Engineer: The target is PtsH, a phosphocarrier protein from Pseudomonadota: MPRATPKLFRPSEKPRRPACLPTHPFSDGLRQEENAMQKQSIEIINKLGLHARASSKFTQTASQFQSEVWVTKNGNRVNGKSIMGLMMLAAAKGSVIELETDGPDEAAAMQALADLINDYFGEGE

The starting binder is a nanobody: QLQLVESGGGLVQAGGSMRLSCAASRNDGYLVMGWHRQAPGKQRELVAKIIGSAIVYADSVKGRFTISRDNTKNTVYLQMNSLKVEDTAVYYCAAGILDGFELYWGQGTQVTVSS

Modelled complex:
Amino acid sequence: MPRATPKLFRPSEKPRRPACLPTHPFSDGLRQEENAMQKQSIEIINKLGLHARASSKFTQTASQFQSEVWVTKNGNRVNGKSIMGLMMLAAAKGSVIELETDGPDEAAAMQALADLINDYFGEGE
Amino acid sequence: QLQLVESGGGLVQAGGSMRLSCAASRNDGYLVMGWHRQAPGKQRELVAKIIGSAIVYADSVKGRFTISRDNTKNTVYLQMNSLKVEDTAVYYCAAGILDGFELYWGQGTQVTVSS
């Protein structure tokens, strides 16, 4: 059975893509929406917050996507694919985090992660 | 022991359709279920997967293939339409649960698209 090769762990040094590109005054039907990234503020609503199990579920979900995933709380921005990074945020119930996804599957990544959070990380409370 | 059993492969003419099924032997809460394929002499590549509520397709199959899941049967499906010769490959089912961060794989089913 071939094994999926995990991406080498590195703190991201990739610059953020710009939010938009210059508008061409002379476009035909090939104009595409330029989507540099997805960004959303989300409240942590599960009883235990972003504790060890929730952080593990978050990182496992995020790691299914090629897009970069970043989570920010109170100005502290961490790699959403790093369980150590997420644990350092100490995001309790009621915390608001900013979730960013950037890459070829960024919309799907945002959908999956937001829905996981809003489903109480599958904890029922 | 989790086992994944693929079915539905075979021979089909280009432009045709085929549906693959993959049944999991246990009722575990799967984070991800999906399909990969490996053509002769090539590396295994993602075809489609369902991760939680989200679906991801490879660009080469978007608009032609549809993945779906029946959680009551622990089964994932791949409906393949407008098949091309380049879709010829062994198709592998994959599933992952939250225990151990590992994907489980089926034995694979051959899909052959003739021109």

How does it sit?

Analyst: Every structure and binding effect here is computed, not measured. Numbering runs sequentially along each chain, without an antibody scheme.

The binder lies against a mostly helical surface. In CDR1, Leu31 rests on target Gln60 and Thr61. In CDR2, Lys49 hydrogen-bonds to the backbone of target Gln64, Ile51 touches target Gln64 and Phe65, and Val56 also meets that phenylalanine. Ser53 hydrogen-bonds to target Gln111 and Asp115, while Ala54 sits on target Ala108. From CDR3, Leu98 reaches target Lys57 and Phe101 reaches target Gln60.

Engineer: The first step is Ile51Val, at the CDR2 residue against target Gln64 and Phe65. We are deciding what to keep, so should it bind worse than the start?

Analyst: No, it is predicted to bind better. Valine keeps both contacts with one carbon fewer, which may let the interface settle. Ser53 loses its packing against target Asp115, but Lys49 adds a hydrogen bond to target Gln64 and Asp99 forms a salt bridge with target Lys57. This becomes the reference, the best design so far, on which further mutations are made.

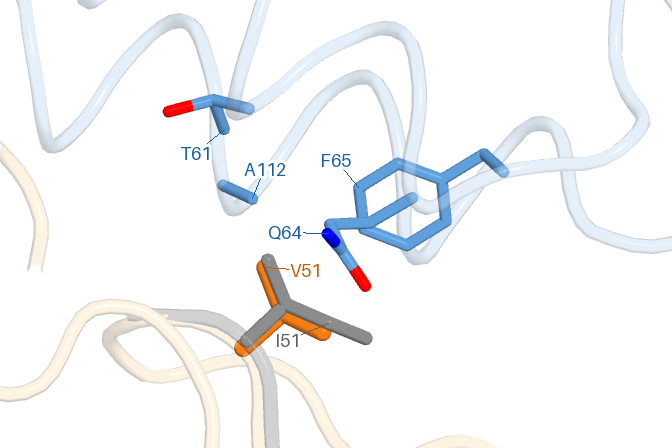
Ile51Val beside target Thr61, Gln64, Phe65 and Ala112, with the old side chain gray, the new one orange and target residues blue. Here and below, any dashes link polar atoms that lie close in one sampled model; the discussion ignores those that don't recur across predictions.

Engineer: Glu102 in CDR3 has no steady target contact. Comment on whether Glu102Pro favours or disfavours binding.

Analyst: It strongly disfavours predicted binding, and the binder cannot be placed reliably. Proline restricts the backbone and removes an amide hydrogen, so it may distort the loop.

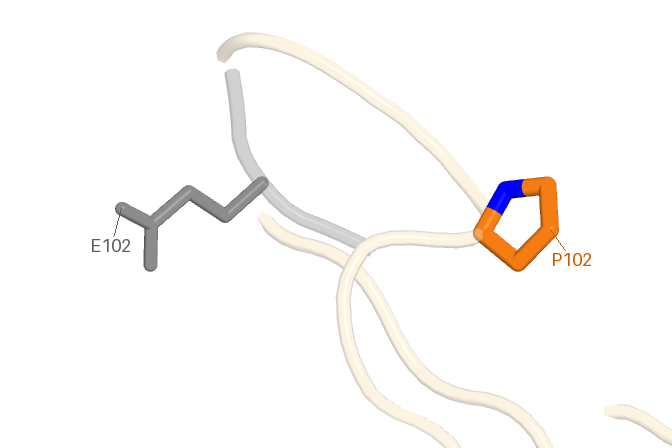
Glu102Pro, with the variant laid onto the reference pose.

Engineer: Evaluate Leu31Asn, which replaces the CDR1 leucine lying on target Gln60 and Thr61.

Analyst: It is predicted to underperform the reference by a wide margin. Asn31 makes no lasting contact, Leu98 moves from target Lys57 to target Gln60 and Thr61, and Asp99 loses its salt bridge to that lysine. A short polar amide probably cannot cover the patch as leucine does.

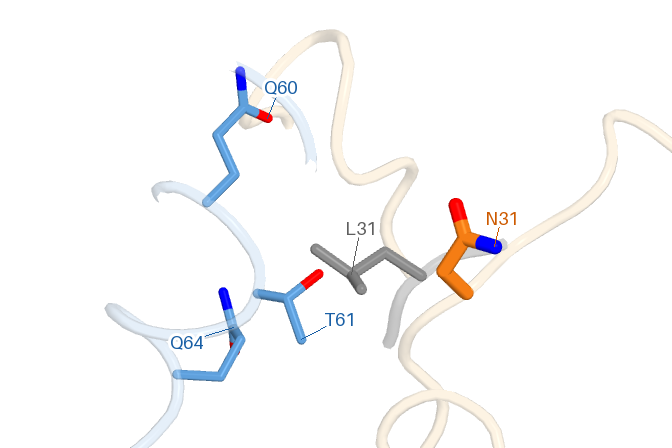
Leu31Asn beside target Gln60, Thr61 and Gln64.

Engineer: Lys49 in CDR2 hydrogen-bonds to both backbone and side chain of target Gln64. Does Lys49Leu lose affinity?

Analyst: Yes, predicted affinity drops sharply, and no dependable pose emerges. Leucine's side chain cannot donate hydrogen bonds, so an anchor is probably lost.

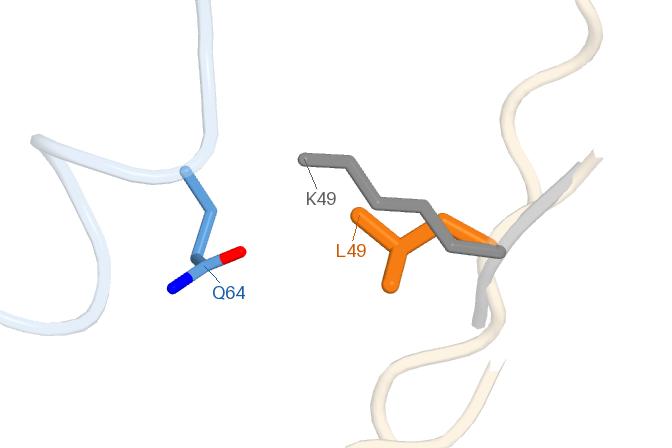
Lys49Leu laid onto the reference pose, beside target Gln64.

Engineer: Ala54 in CDR2 now nestles against target Ala108, Gln111 and Ala112. Would Ala54Ser make a stronger or weaker binder?

Analyst: Much weaker in the prediction, with no convincing placement. Even a hydroxyl may be costly in a tight spot lined by alanines, where it would shed water with little in return.

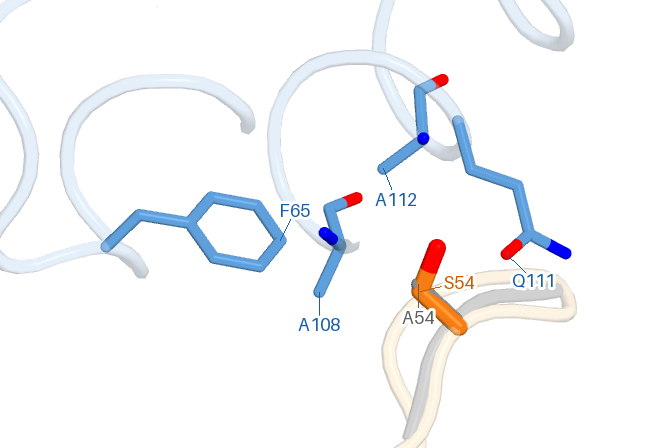
Ala54Ser laid onto the reference pose, near target Phe65, Ala108, Gln111 and Ala112.

Engineer: How does Val51Gln, at the CDR2 contact with target Gln64 and Phe65, stack up against the reference?

Analyst: Far behind it on predicted binding, and its pose is uncertain. With valine ahead of isoleucine and glutamine doing so poorly, the site seems to prefer a compact, nonpolar side chain.

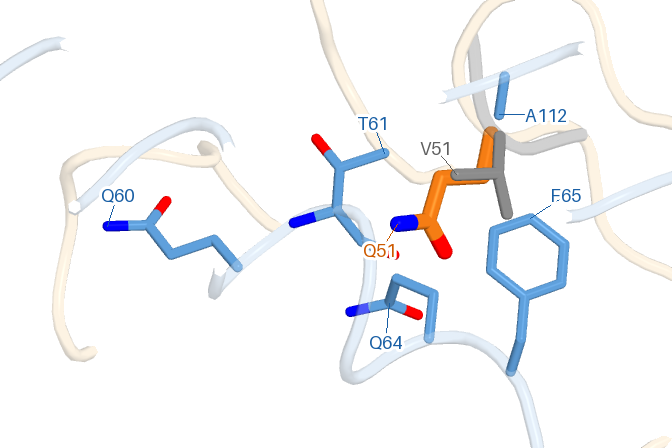
Val51Gln laid onto the reference pose, near target Thr61, Gln64, Phe65 and Ala112.

Engineer: Met33 in CDR1 has no stable contact with the target. Should Met33Ala bind worse?

Analyst: Yes, it is expected to bind worse than the reference. Alanine makes no contact either, and Asp99 loses its salt bridge to target Lys57. Methionine may support the binding loops from within, though the contacts do not show how.

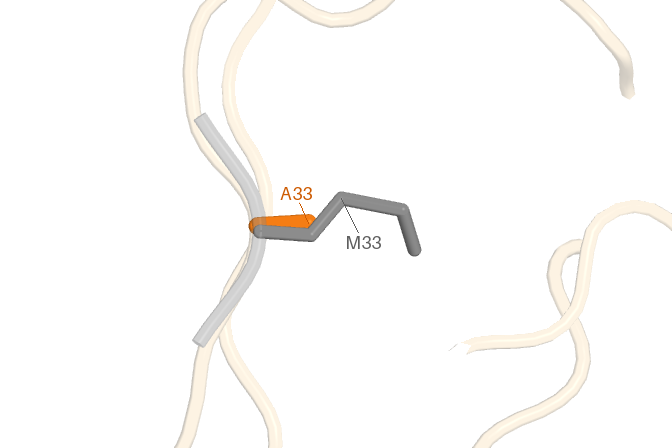
Met33Ala in close-up, with no target residue near enough to draw.

Engineer: The next step pairs Gly96Arg with Leu103Asp in CDR3, where neither old residue steadily touches the target. Does the pair favour or disfavour binding?

Analyst: It favours binding in the model and becomes the reference. The pose shifts, Arg96 hydrogen-bonds to target Gln60, and Asp103 lies against target Leu8 and bonds to its backbone. Val51 picks up target Ala112, while Leu31 lets go of target Thr61. Both new side chains find polar partners, so neither can take the credit alone.

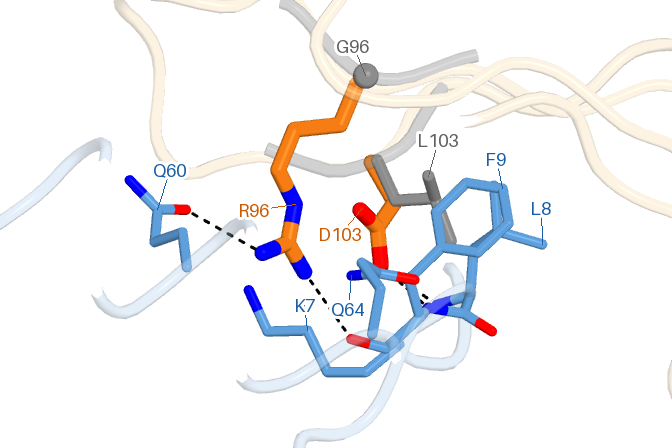
Gly96Arg and Leu103Asp near target Leu8, Phe9, Gln60 and Gln64, with the old binder laid onto the new pose.

Engineer: Evaluate Ala54Arg with Tyr104Ala. Ala54 sits on target Ala108, Gln111 and Ala112, while Tyr104 in CDR3 has no steady partner on the target.

Analyst: The pair is predicted to underperform badly, and it yields no reliable pose. Arginine is probably too large for the alanine's niche, but removing the tyrosine could also unsettle CDR3.

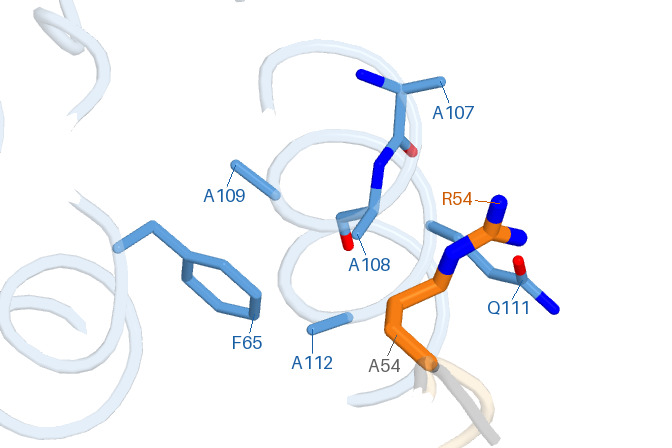
Ala54Arg laid onto the reference pose, near target Phe65, Ala108, Gln111 and Ala112.

Engineer: Gly34 in CDR1 grazes target Phe9, and Asp103 holds target Leu8. Does Gly34Leu with Asp103Glu lose affinity?

Analyst: Yes, much of the predicted affinity is lost. Neither new residue keeps a steady contact, and the pose shifts. Arg96 and Leu98 find new hydrogen bonds, but Leu31 leaves target Gln60 and Gln64, and Lys49 loses a bond to the latter. Extra bulk at either mutated position could be displacing the binder.

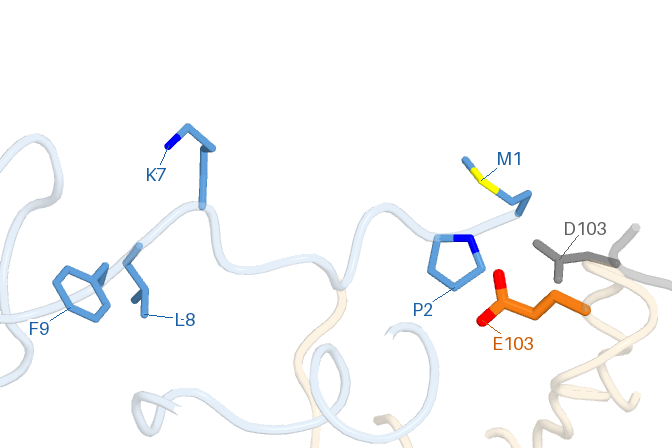
Asp103Glu near target Lys7, Leu8 and Phe9.

Engineer: Gly34Tyr changes that same glycine, and Arg96Phe replaces the arginine bonded to target Gln60. How do they stack up together?

Analyst: Far behind the reference in the prediction, without a trustworthy pose. Phenylalanine cannot supply arginine's hydrogen bond, and tyrosine may crowd the glycine's space. Their effects cannot be separated here.

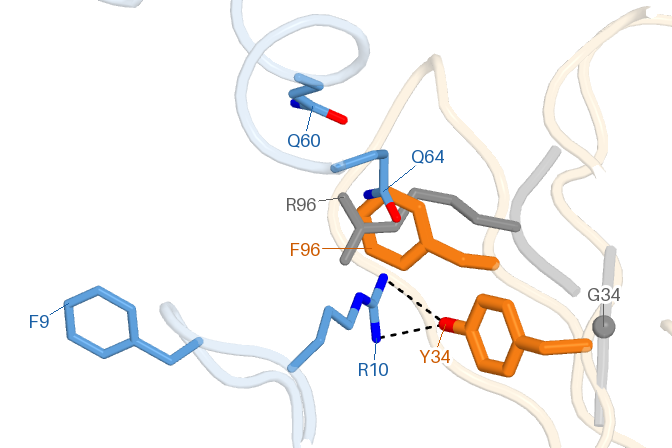
Arg96Phe and Gly34Tyr near target Phe9, Arg10, Gln60 and Gln64.

Engineer: In CDR1, Gly29 has no regular target contact, while Val32 touches target Phe9 and Gln64. Would Gly29Asn with Val32Thr be stronger or weaker?

Analyst: Weaker, as modelled. Asn29 only brushes target Asp119 and Gly122, Thr32 hardly reaches target Gln64, and Leu31 trades that glutamine for target Thr61. Swapping a valine methyl for a hydroxyl may loosen the packing, although losing glycine's flexibility could matter too.

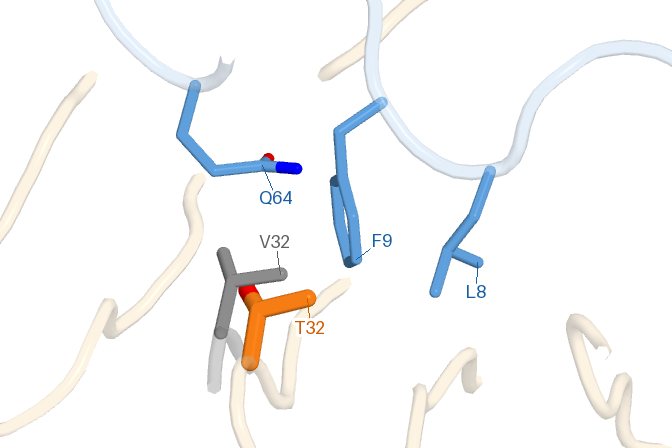
Val32Thr beside target Leu8, Phe9 and Gln64.

Engineer: Gly52 in CDR2 makes no steady contact. Should Gly52Leu bind worse than the reference?

Analyst: No, it is predicted to bind better, and it is carried forward as the reference. Leu52 reaches target Leu116, probably burying nonpolar surface that glycine left uncovered. Leu31 moves from target Gln64 to target Thr61. The gain comes even though Val51 no longer packs against target Ala112, nor Asp99 against target Lys57.

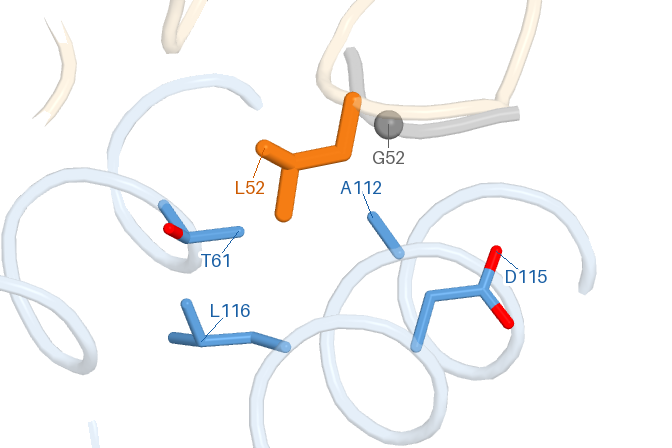
Gly52Leu beside target Thr61, Ala112, Asp115 and Leu116.

Engineer: Comment on Leu52Gly with Phe101Leu. Leu52 touches target Leu116, and Phe101 in CDR3 lies on target Gln60.

Analyst: The pair disfavours predicted binding. Gly52 loses the leucine contact, and Leu101 only skims target Gln60. The previous step already ranks glycine below leucine at position 52. Losing the broad aromatic ring may add to the cost, but that effect is not isolated.

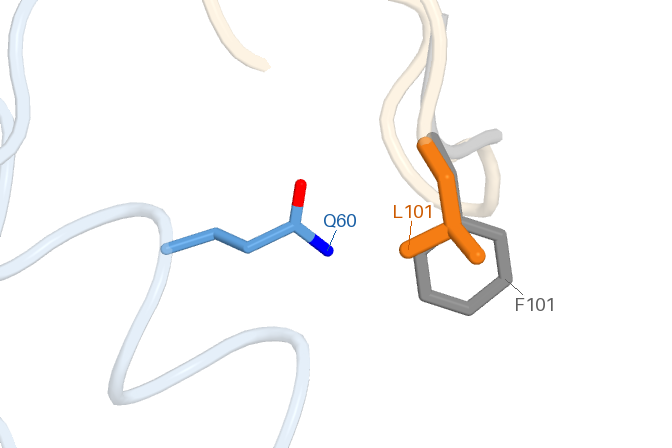
Phe101Leu beside target Gln60, with the old binder laid onto the new pose.

Engineer: Evaluate Ala54His on its own, at the CDR2 contact with target Ala108, Gln111 and Ala112.

Analyst: It is expected to fall far short of the reference. Histidine still touches target Gln111 and Ala112 and hydrogen-bonds to target Asp115, but it leaves target Ala108, and Ser53 loses its bond to target Gln111. Taken with the serine result, this suggests position 54 needs to be both small and nonpolar.

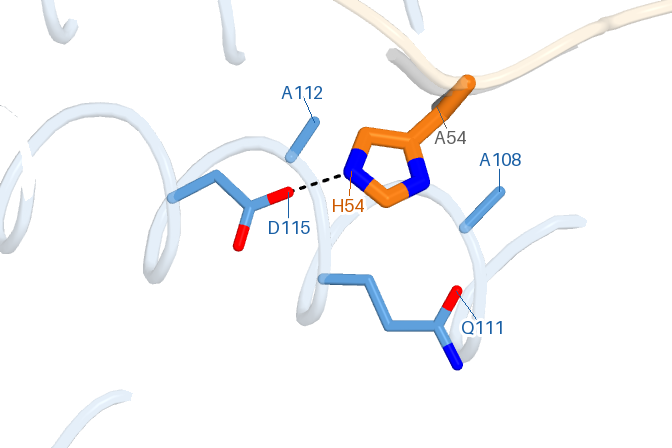
Ala54His near target Ala108, Gln111, Ala112 and Asp115, with the old binder laid onto the new pose.

Engineer: Leu31 again rests on target Gln60 and Thr61. Does Leu31His lose affinity?

Analyst: Yes, computed affinity falls. Histidine stays against target Gln60 and hydrogen-bonds to target Thr61, yet Arg96 loses its bond to that glutamine and Leu98 leaves target Lys57. As with asparagine, a polar replacement here seems to disturb the CDR3 contacts.

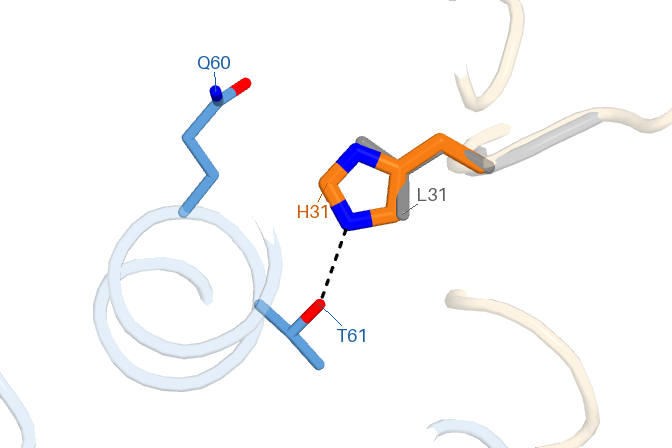
Leu31His beside target Gln60 and Thr61, with the old binder laid onto the new pose.

Engineer: Asp99 in CDR3 forms salt bridges with target Arg53 and Lys57. How does Asp99Tyr stack up?

Analyst: Behind the reference on predicted binding. Tyrosine lies against target Lys57 and Gly122 and bonds to that glycine's backbone, while binder Trp105 bonds to the backbone of target Pro6. These additions apparently cannot replace a negative charge facing positive side chains.

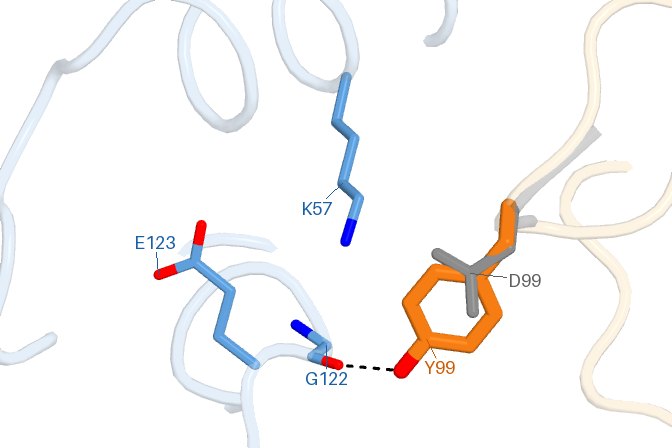
Asp99Tyr near target Lys57, Gly122 and Glu123, with the old binder laid onto the new pose.

Engineer: If Lys49Thr replaced the CDR2 lysine that hydrogen-bonds to target Gln64, would you call the result stronger or weaker?

Analyst: Weaker, by prediction. Thr49 has no steady target contact. Its hydroxyl can form hydrogen bonds but probably cannot reach, so the threonine and leucine results together suggest that both lysine's length and its amino group matter.

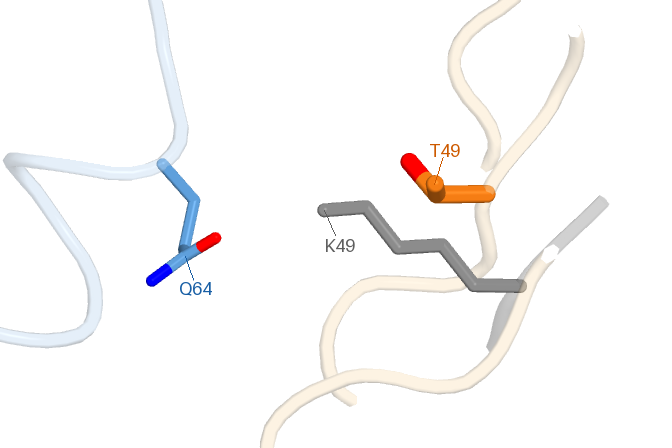
Lys49Thr beside target Gln64.

Engineer: Val56 in CDR2 leans on target Phe65. Should Val56Met bind worse?

Analyst: Yes, it is predicted to be worse than the reference. Methionine keeps target Phe65 and adds target Asp105, and Val32 and Lys49 now touch target Leu8. However, Ser53 loses its bond to target Gln111 and Asp99 its salt bridge to target Lys57. The longer side chain may nudge these polar pairs out of alignment.

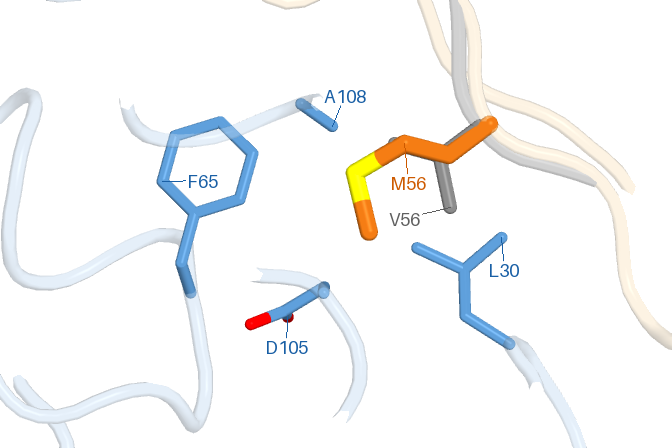
Val56Met near target Phe65, Asp105 and Ala108, with the old binder laid onto the new pose.

Engineer: Which design is best overall?

Analyst: The one carrying Ile51Val, Gly52Leu, Gly96Arg and Leu103Asp. It is predicted to bind far better than the start, with a confidently modelled interface.

Its sequence is: QLQLVESGGGLVQAGGSMRLSCAASRNDGYLVMGWHRQAPGKQRELVAKIVLSAIVYADSVKGRFTISRDNTKNTVYLQMNSLKVEDTAVYYCAARILDGFEDYWGQGTQVTVSS

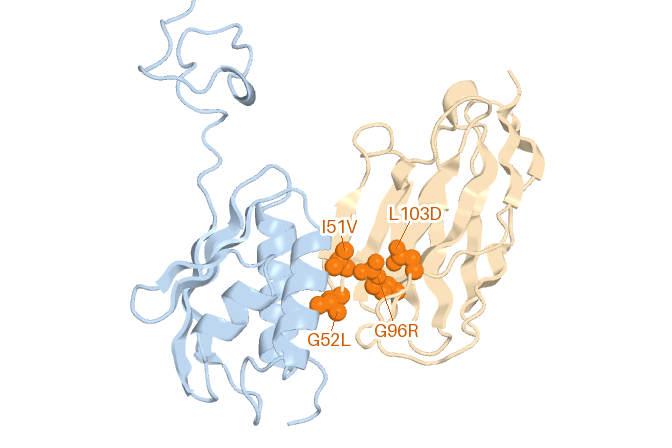
The final complex, with the target pale blue, the binder pale orange and side chains that differ from the start as orange spheres.

Engineer: What does this target want from a binder?

Analyst: The predictions favour nonpolar side chains sized to their sites. That means Leu31 on target Gln60 and Thr61, compact Val51 and Val56 on target Phe65, Leu52 reaching target Leu116, and tiny Ala54 against target Ala108 and Ala112. Val32 and Phe101 add packing on target Gln64 and Gln60, though neither is tested alone.

Around these they favour matched polar partners: long donors at Lys49 and Arg96 for target Gln64 and Gln60, Ser53 for target Gln111 and Asp115, and acidic Asp99 for target Arg53 and Lys57. Arg96 arrives together with Asp103, which has no steady contact in the final complex, so their separate worth is unresolved.

They disfavour polar replacements at binder positions 31, 51 and 54, extra bulk at 54 or 56, shorter side chains at 49 and loss of the charge at 99. Proline at 102 and alanine at 33 also fare poorly, although the original residues have no steady target contact. Enlarging Gly34 looks risky, but only paired mutations test it. Added contacts are not expected to help much when they cost the established hydrogen bonds and salt bridges.